# Fitting a nanobody to a charged helical surface

How can a binder cover hydrophobic side chains while satisfying the charges around them? That is the problem at this largely helical site on bacterial 6-carboxy-5,6,7,8-tetrahydropterin synthase, where valine, leucine and isoleucine lie among acidic and basic residues.

Target sequence: MKLEVYREVQFSSAHRLRNYRGKCENLHGHNWRVRLFVTREKLDETGFVMDFKVLDAVLKDIMELLDHKDLNSLKEFETVNPTAENIALLVFRLAEEKISVIDKEAKVSKVCVWESDKSCAIVEA

Starting nanobody: EVQLQASGGGLVQAGGSLRLSCAASRSISNVFLMGWYRQAPGKQRELVASIIRDDVTYYPDSVKGRFAISRDNAENTVYLQMNSLKPEDTAVYYCNTLTSSSRQFWGQGTQVTVSS

Numbering is sequential along each chain and follows no antibody scheme. All structures and outcomes here are computed rather than measured. Each design is compared with the baseline, the best sequence so far.

## CDR1 and the other binding loops

Problem: Does the binder lose predicted affinity with glutamine in place of Phe32 and serine in place of Leu33?

Solution: Yes, a great deal. In the baseline, these CDR1 residues cover target Val58, Asp61, Lys98, Val101 and Ile102. The variant has no reliable pose, perhaps because polar side chains replace hydrophobic ones.

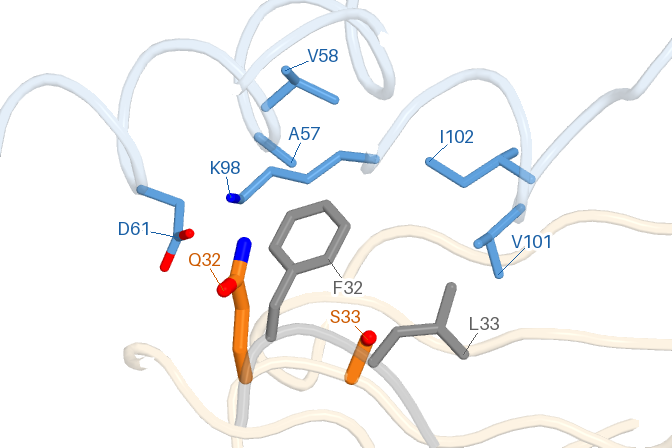
Gln32 and Ser33 (orange) overlay the old side chains (gray) in the baseline pose, near target Val58, Val101 and Ile102 (blue). Throughout, dashed lines are the polar contacts of just the one model drawn; the text follows the consensus of the predictions, so the two can differ.

Problem: Is the target expected to be bound less tightly with histidine in place of Phe32 and methionine in place of Tyr58?

Solution: Yes, far less tightly. Tyr58, in CDR2, rests against target Ile102 and hydrogen-bonds to target Asp103. The new contacts are uncertain, and neither substitution can be blamed alone.

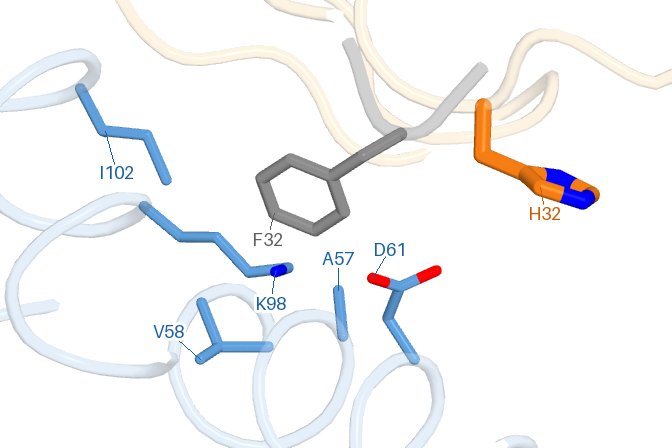
His32 is overlaid on the baseline pose near target Val58 and Asp61.

Problem: Is it true that arginine in place of Ser102 leaves modelled binding unaffected?

Solution: No, it drops sharply. This CDR3 serine hydrogen-bonds to target Glu97, which arginine only grazes despite its opposite charge. Binder Ser100 also loses its backbone hydrogen bond to target Lys98, suggesting that the long side chain disturbs the loop.

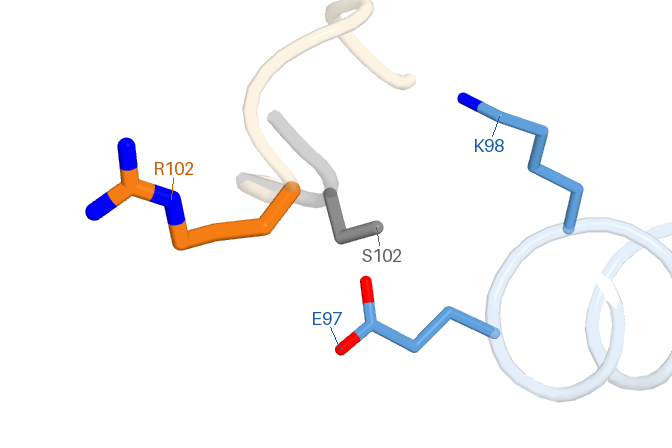
Arginine replaces Ser102 beside target Glu97 and Lys98.

Problem: Does asparagine in place of Phe32 make the predicted association less stable?

Solution: Yes, much less stable, and no dependable pose emerges. This substitution isolates position 32: a small amide probably cannot replace the ring's packing against target Val58 and the hydrocarbon stem of Lys98.

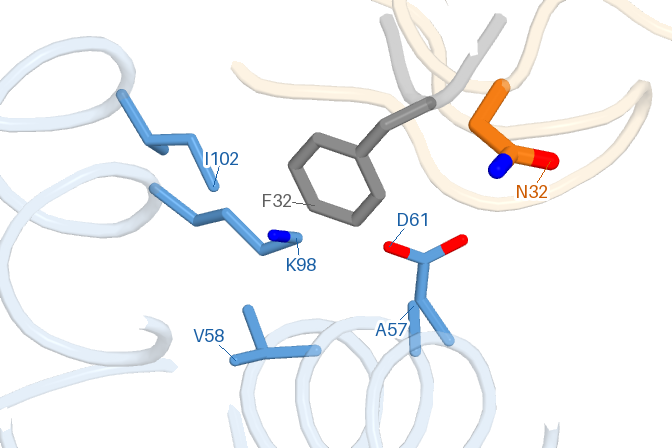
Asn32 is overlaid on the baseline pose near target Val58 and Lys98.

Problem: Does alanine in place of Phe32, with isoleucine in place of Tyr58, favour or disfavour computed binding?

Solution: It strongly disfavours it. Both rings that touch target Ile102 are gone, and the binder's placement is uncertain. Losing Phe32 may be explanation enough, so this says little about isoleucine.

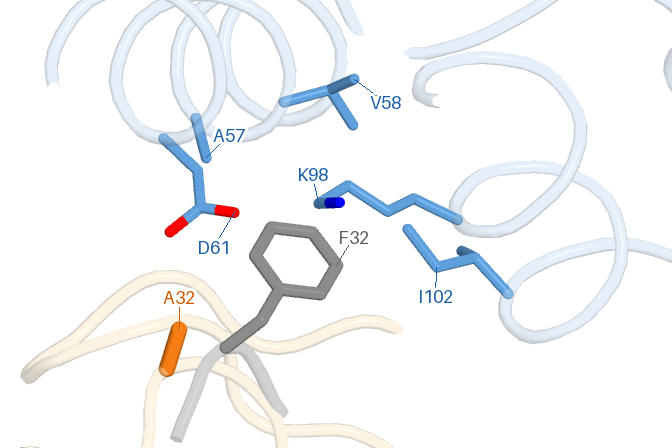
Ala32 is overlaid on the baseline pose near target Val58 and Ile102.

Problem: Going by the prediction, would I regret ordering leucine in place of Tyr58 and asparagine in place of Ser102?

Solution: No, predicted binding improves, and this design replaces the starting sequence as the baseline. Leu58 gives up the hydrogen bond to target Asp103 but sits against hydrophobic Val54 and Ile102. Asn102 still touches target Glu97 and hydrogen-bonds to target Lys98 and the Leu94 backbone, as suits an amide that can both accept and donate. Either substitution could supply the gain.

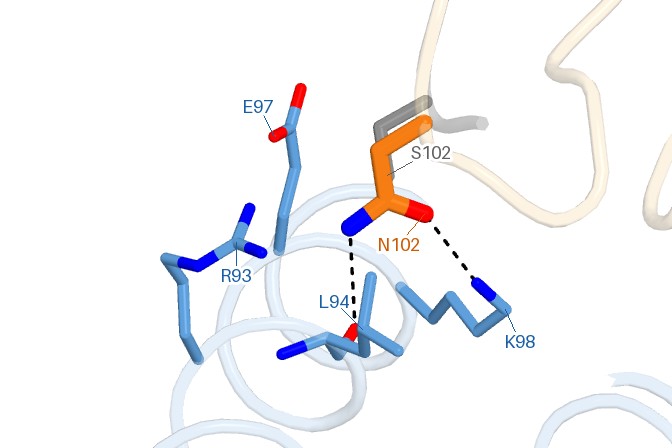
Asparagine replaces Ser102 among target Leu94, Glu97 and Lys98.

## Around the central helical face

Problem: Does the binder lose predicted affinity with methionine in place of Val31?

Solution: No, it stays about the same, and the baseline is kept. Neither side chain at this CDR1 position touches the target steadily. Some CDR2 contacts shift, and binder Asp54 loses its salt bridge to target Lys60, with no evident net cost.

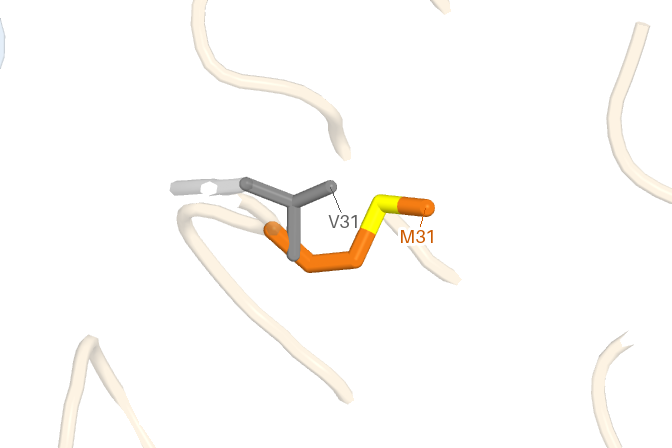
Methionine replaces Val31, with no target residue close enough to draw.

Problem: Is the target expected to be bound less tightly with aspartate in place of both Arg53 and Leu98?

Solution: Yes, far less tightly. In the baseline, Arg53 of CDR2 forms a salt bridge with target Asp61, while Leu98 of CDR3 lies against target Lys98 and Val101. Charge repulsion and lost packing are plausible causes, but the variant gives no trustworthy pose.

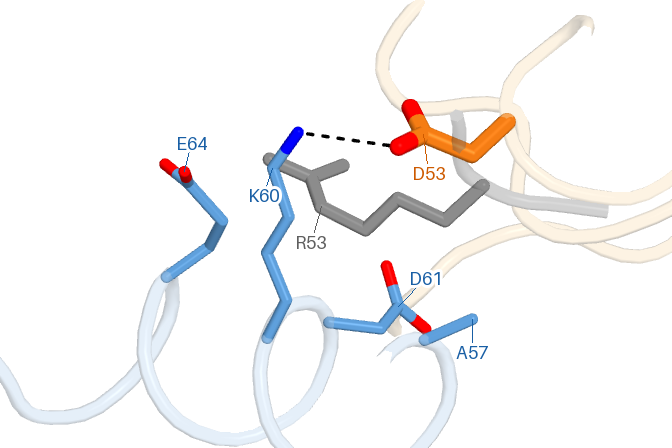
Aspartate replaces Arg53, shown with target Lys60, Asp61 and Glu64.

Problem: Is it true that isoleucine in place of Phe32 leaves modelled binding unaffected?

Solution: No, it falls steeply, leaving no convincing pose. Hydrophobicity alone seems insufficient: spanning target Val58, Asp61 and Lys98 probably takes the ring's reach and flat shape.

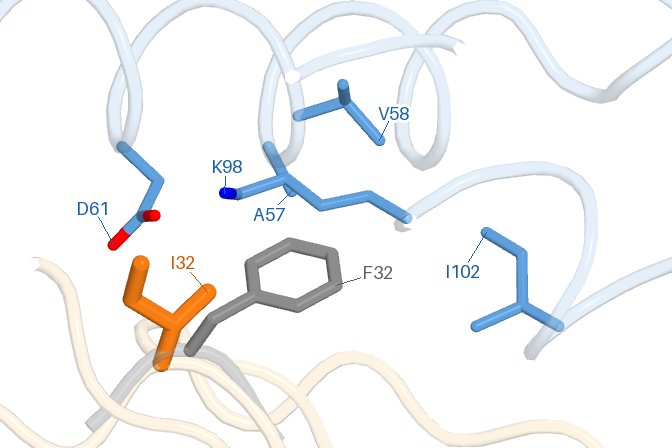
Ile32 is overlaid on the baseline pose near target Val58, Asp61 and Lys98.

## Along CDR2

Problem: Do leucine in place of Ile52 and tyrosine in place of Asp54 make the predicted association less stable?

Solution: No, it becomes more stable, and both join the baseline. Leu52 keeps contact with target Ala57 and reaches Ile102. Tyr54 trades the salt bridge to target Lys60 for packing against that lysine and Ala57. Binder Ser100 also gains target Leu65, while binder Leu98 loses target Val101. Broader nonpolar contact may outweigh the exposed ion pair, though the substitutions' shares are unknown.

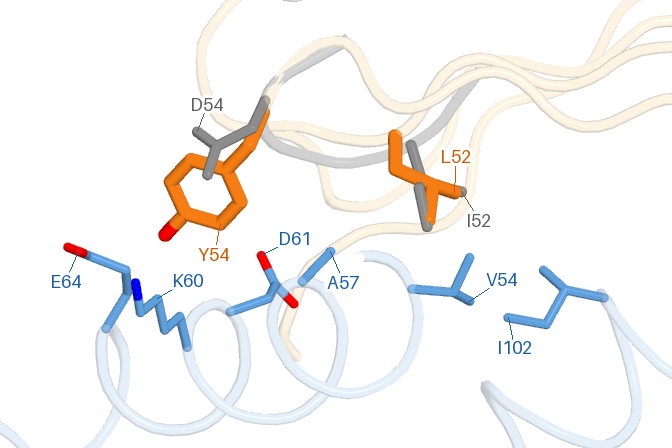
Leu52 and Tyr54 replace isoleucine and aspartate near target Ala57, Lys60 and Ile102.

Problem: Does asparagine in place of Leu58, with serine in place of Thr99, favour or disfavour computed binding?

Solution: It disfavours it. Asn58 retains target Val54 but loses Ile102, while CDR3 position 99 only brushes target Lys98 either way. An amide on a hydrophobic patch is the likelier cause, although contacts also shift elsewhere.

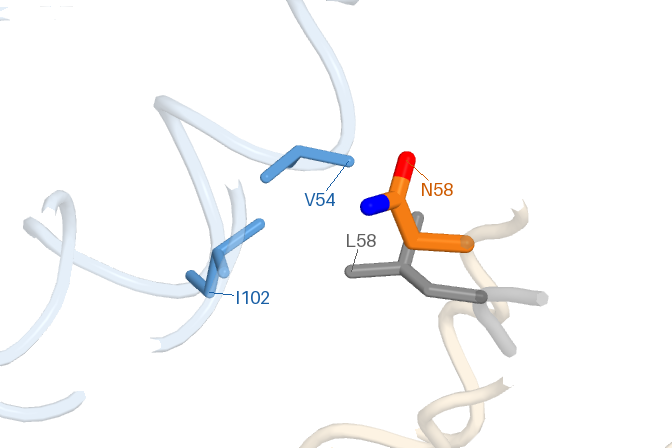
Asparagine replaces Leu58 beside target Val54 and Ile102.

## CDR3 and its neighbours

Problem: Would I regret ordering arginine in place of Ser101?

Solution: No, predicted binding improves, and arginine enters the baseline. Serine scarcely reaches the target, whereas arginine lies along target Leu65 and forms a salt bridge with Glu76, so both length and charge appear useful. Binder Leu98 regains target Val101, though binder Asn102 loses a hydrogen bond to target Glu97.

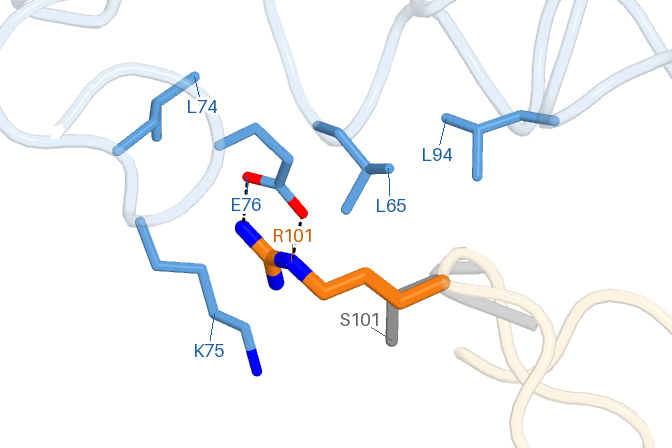
Arginine replaces Ser101 near target Leu65 and Glu76.

Problem: Does the binder lose predicted affinity with aspartate in place of Phe32 and lysine in place of Arg101?

Solution: Yes, heavily, and its pose is unresolved. Lysine preserves the positive charge, so the carboxylate replacing the ring beside target Val58 is the stronger suspect, but lysine is untested alone.

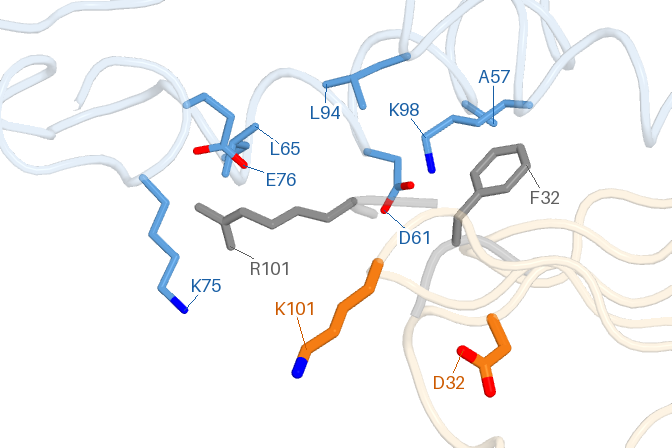
The Asp32 and Lys101 substitutions appear with target Asp61, Glu76 and Lys98.

Problem: Is the target expected to be bound less tightly with isoleucine in place of both Phe32 and Thr99?

Solution: Yes, far less tightly, with no reliable pose. Ile32 is already damaging alone, and a more hydrophobic residue at position 99, where threonine hardly meets the target, does not rescue it.

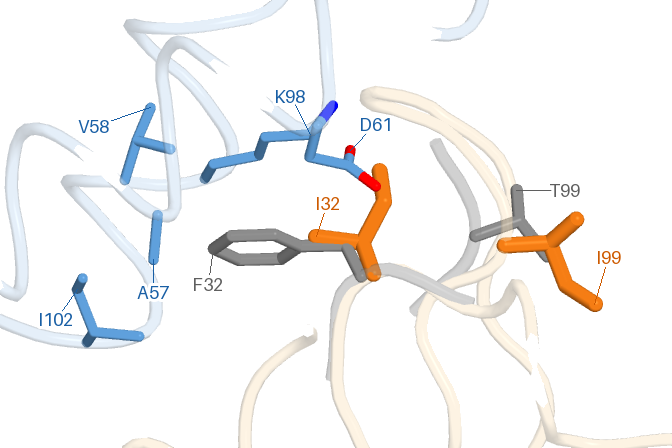
The Ile32 and Ile99 variant is overlaid on the baseline pose near target Val58 and Lys98.

Problem: Is it true that aspartate in place of Leu98 and leucine in place of Arg101 leave modelled binding unaffected?

Solution: No, it drops. Asp98 gives up leucine's packing on target Lys98 and merely skims Val101. Leu101 still touches target Leu65 but cannot pair with Glu76. Either loss could matter.

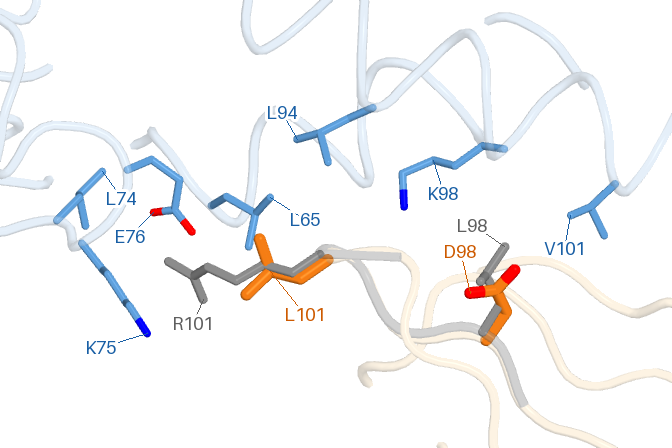
The Asp98 and Leu101 substitutions appear with target Leu65, Glu76 and Val101.

## The whole interface

The best design carries Leu52, Tyr54, Leu58, Arg101 and Asn102, and is predicted to bind far better than the starting nanobody.

Final sequence: EVQLQASGGGLVQAGGSLRLSCAASRSISNVFLMGWYRQAPGKQRELVASILRYDVTLYPDSVKGRFAISRDNAENTVYLQMNSLKPEDTAVYYCNTLTSRNRQFWGQGTQVTVSS

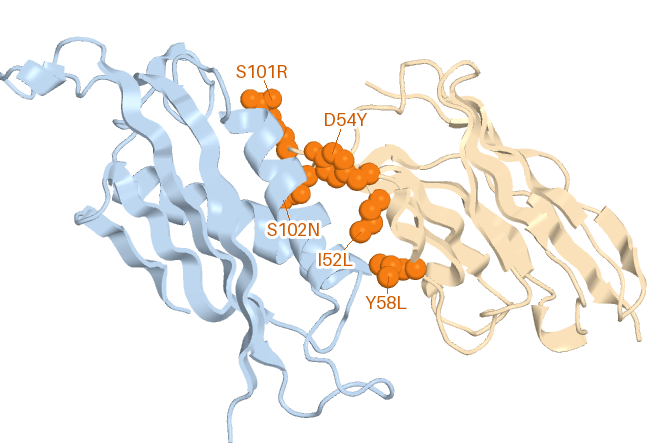
The final complex shows the target in pale blue, the binder in pale orange and the changed side chains as orange spheres.

The predictions favour keeping Phe32 over target Val58, Asp61 and Lys98; every design that replaces it fares far worse. In CDR2, they favour leucines at 52 and 58 against the target's nonpolar residues, tyrosine at 54 along target Lys60, and Arg53 facing target Asp61 and Glu64. In CDR3, they favour hydrophobic Leu98, a long cation at 101 reaching target Glu76, and a compact hydrogen-bonding residue at 102. The preferences at 52, 53, 54, 58 and 98, and for asparagine at 102, rest on paired substitutions and are less certain.

They discourage arginine at binder position 102 and, more tentatively, aspartate at 53 or 98 and asparagine at 58. Overall, they favour covering the hydrophobic patches and placing charge where it can reach an opposite partner.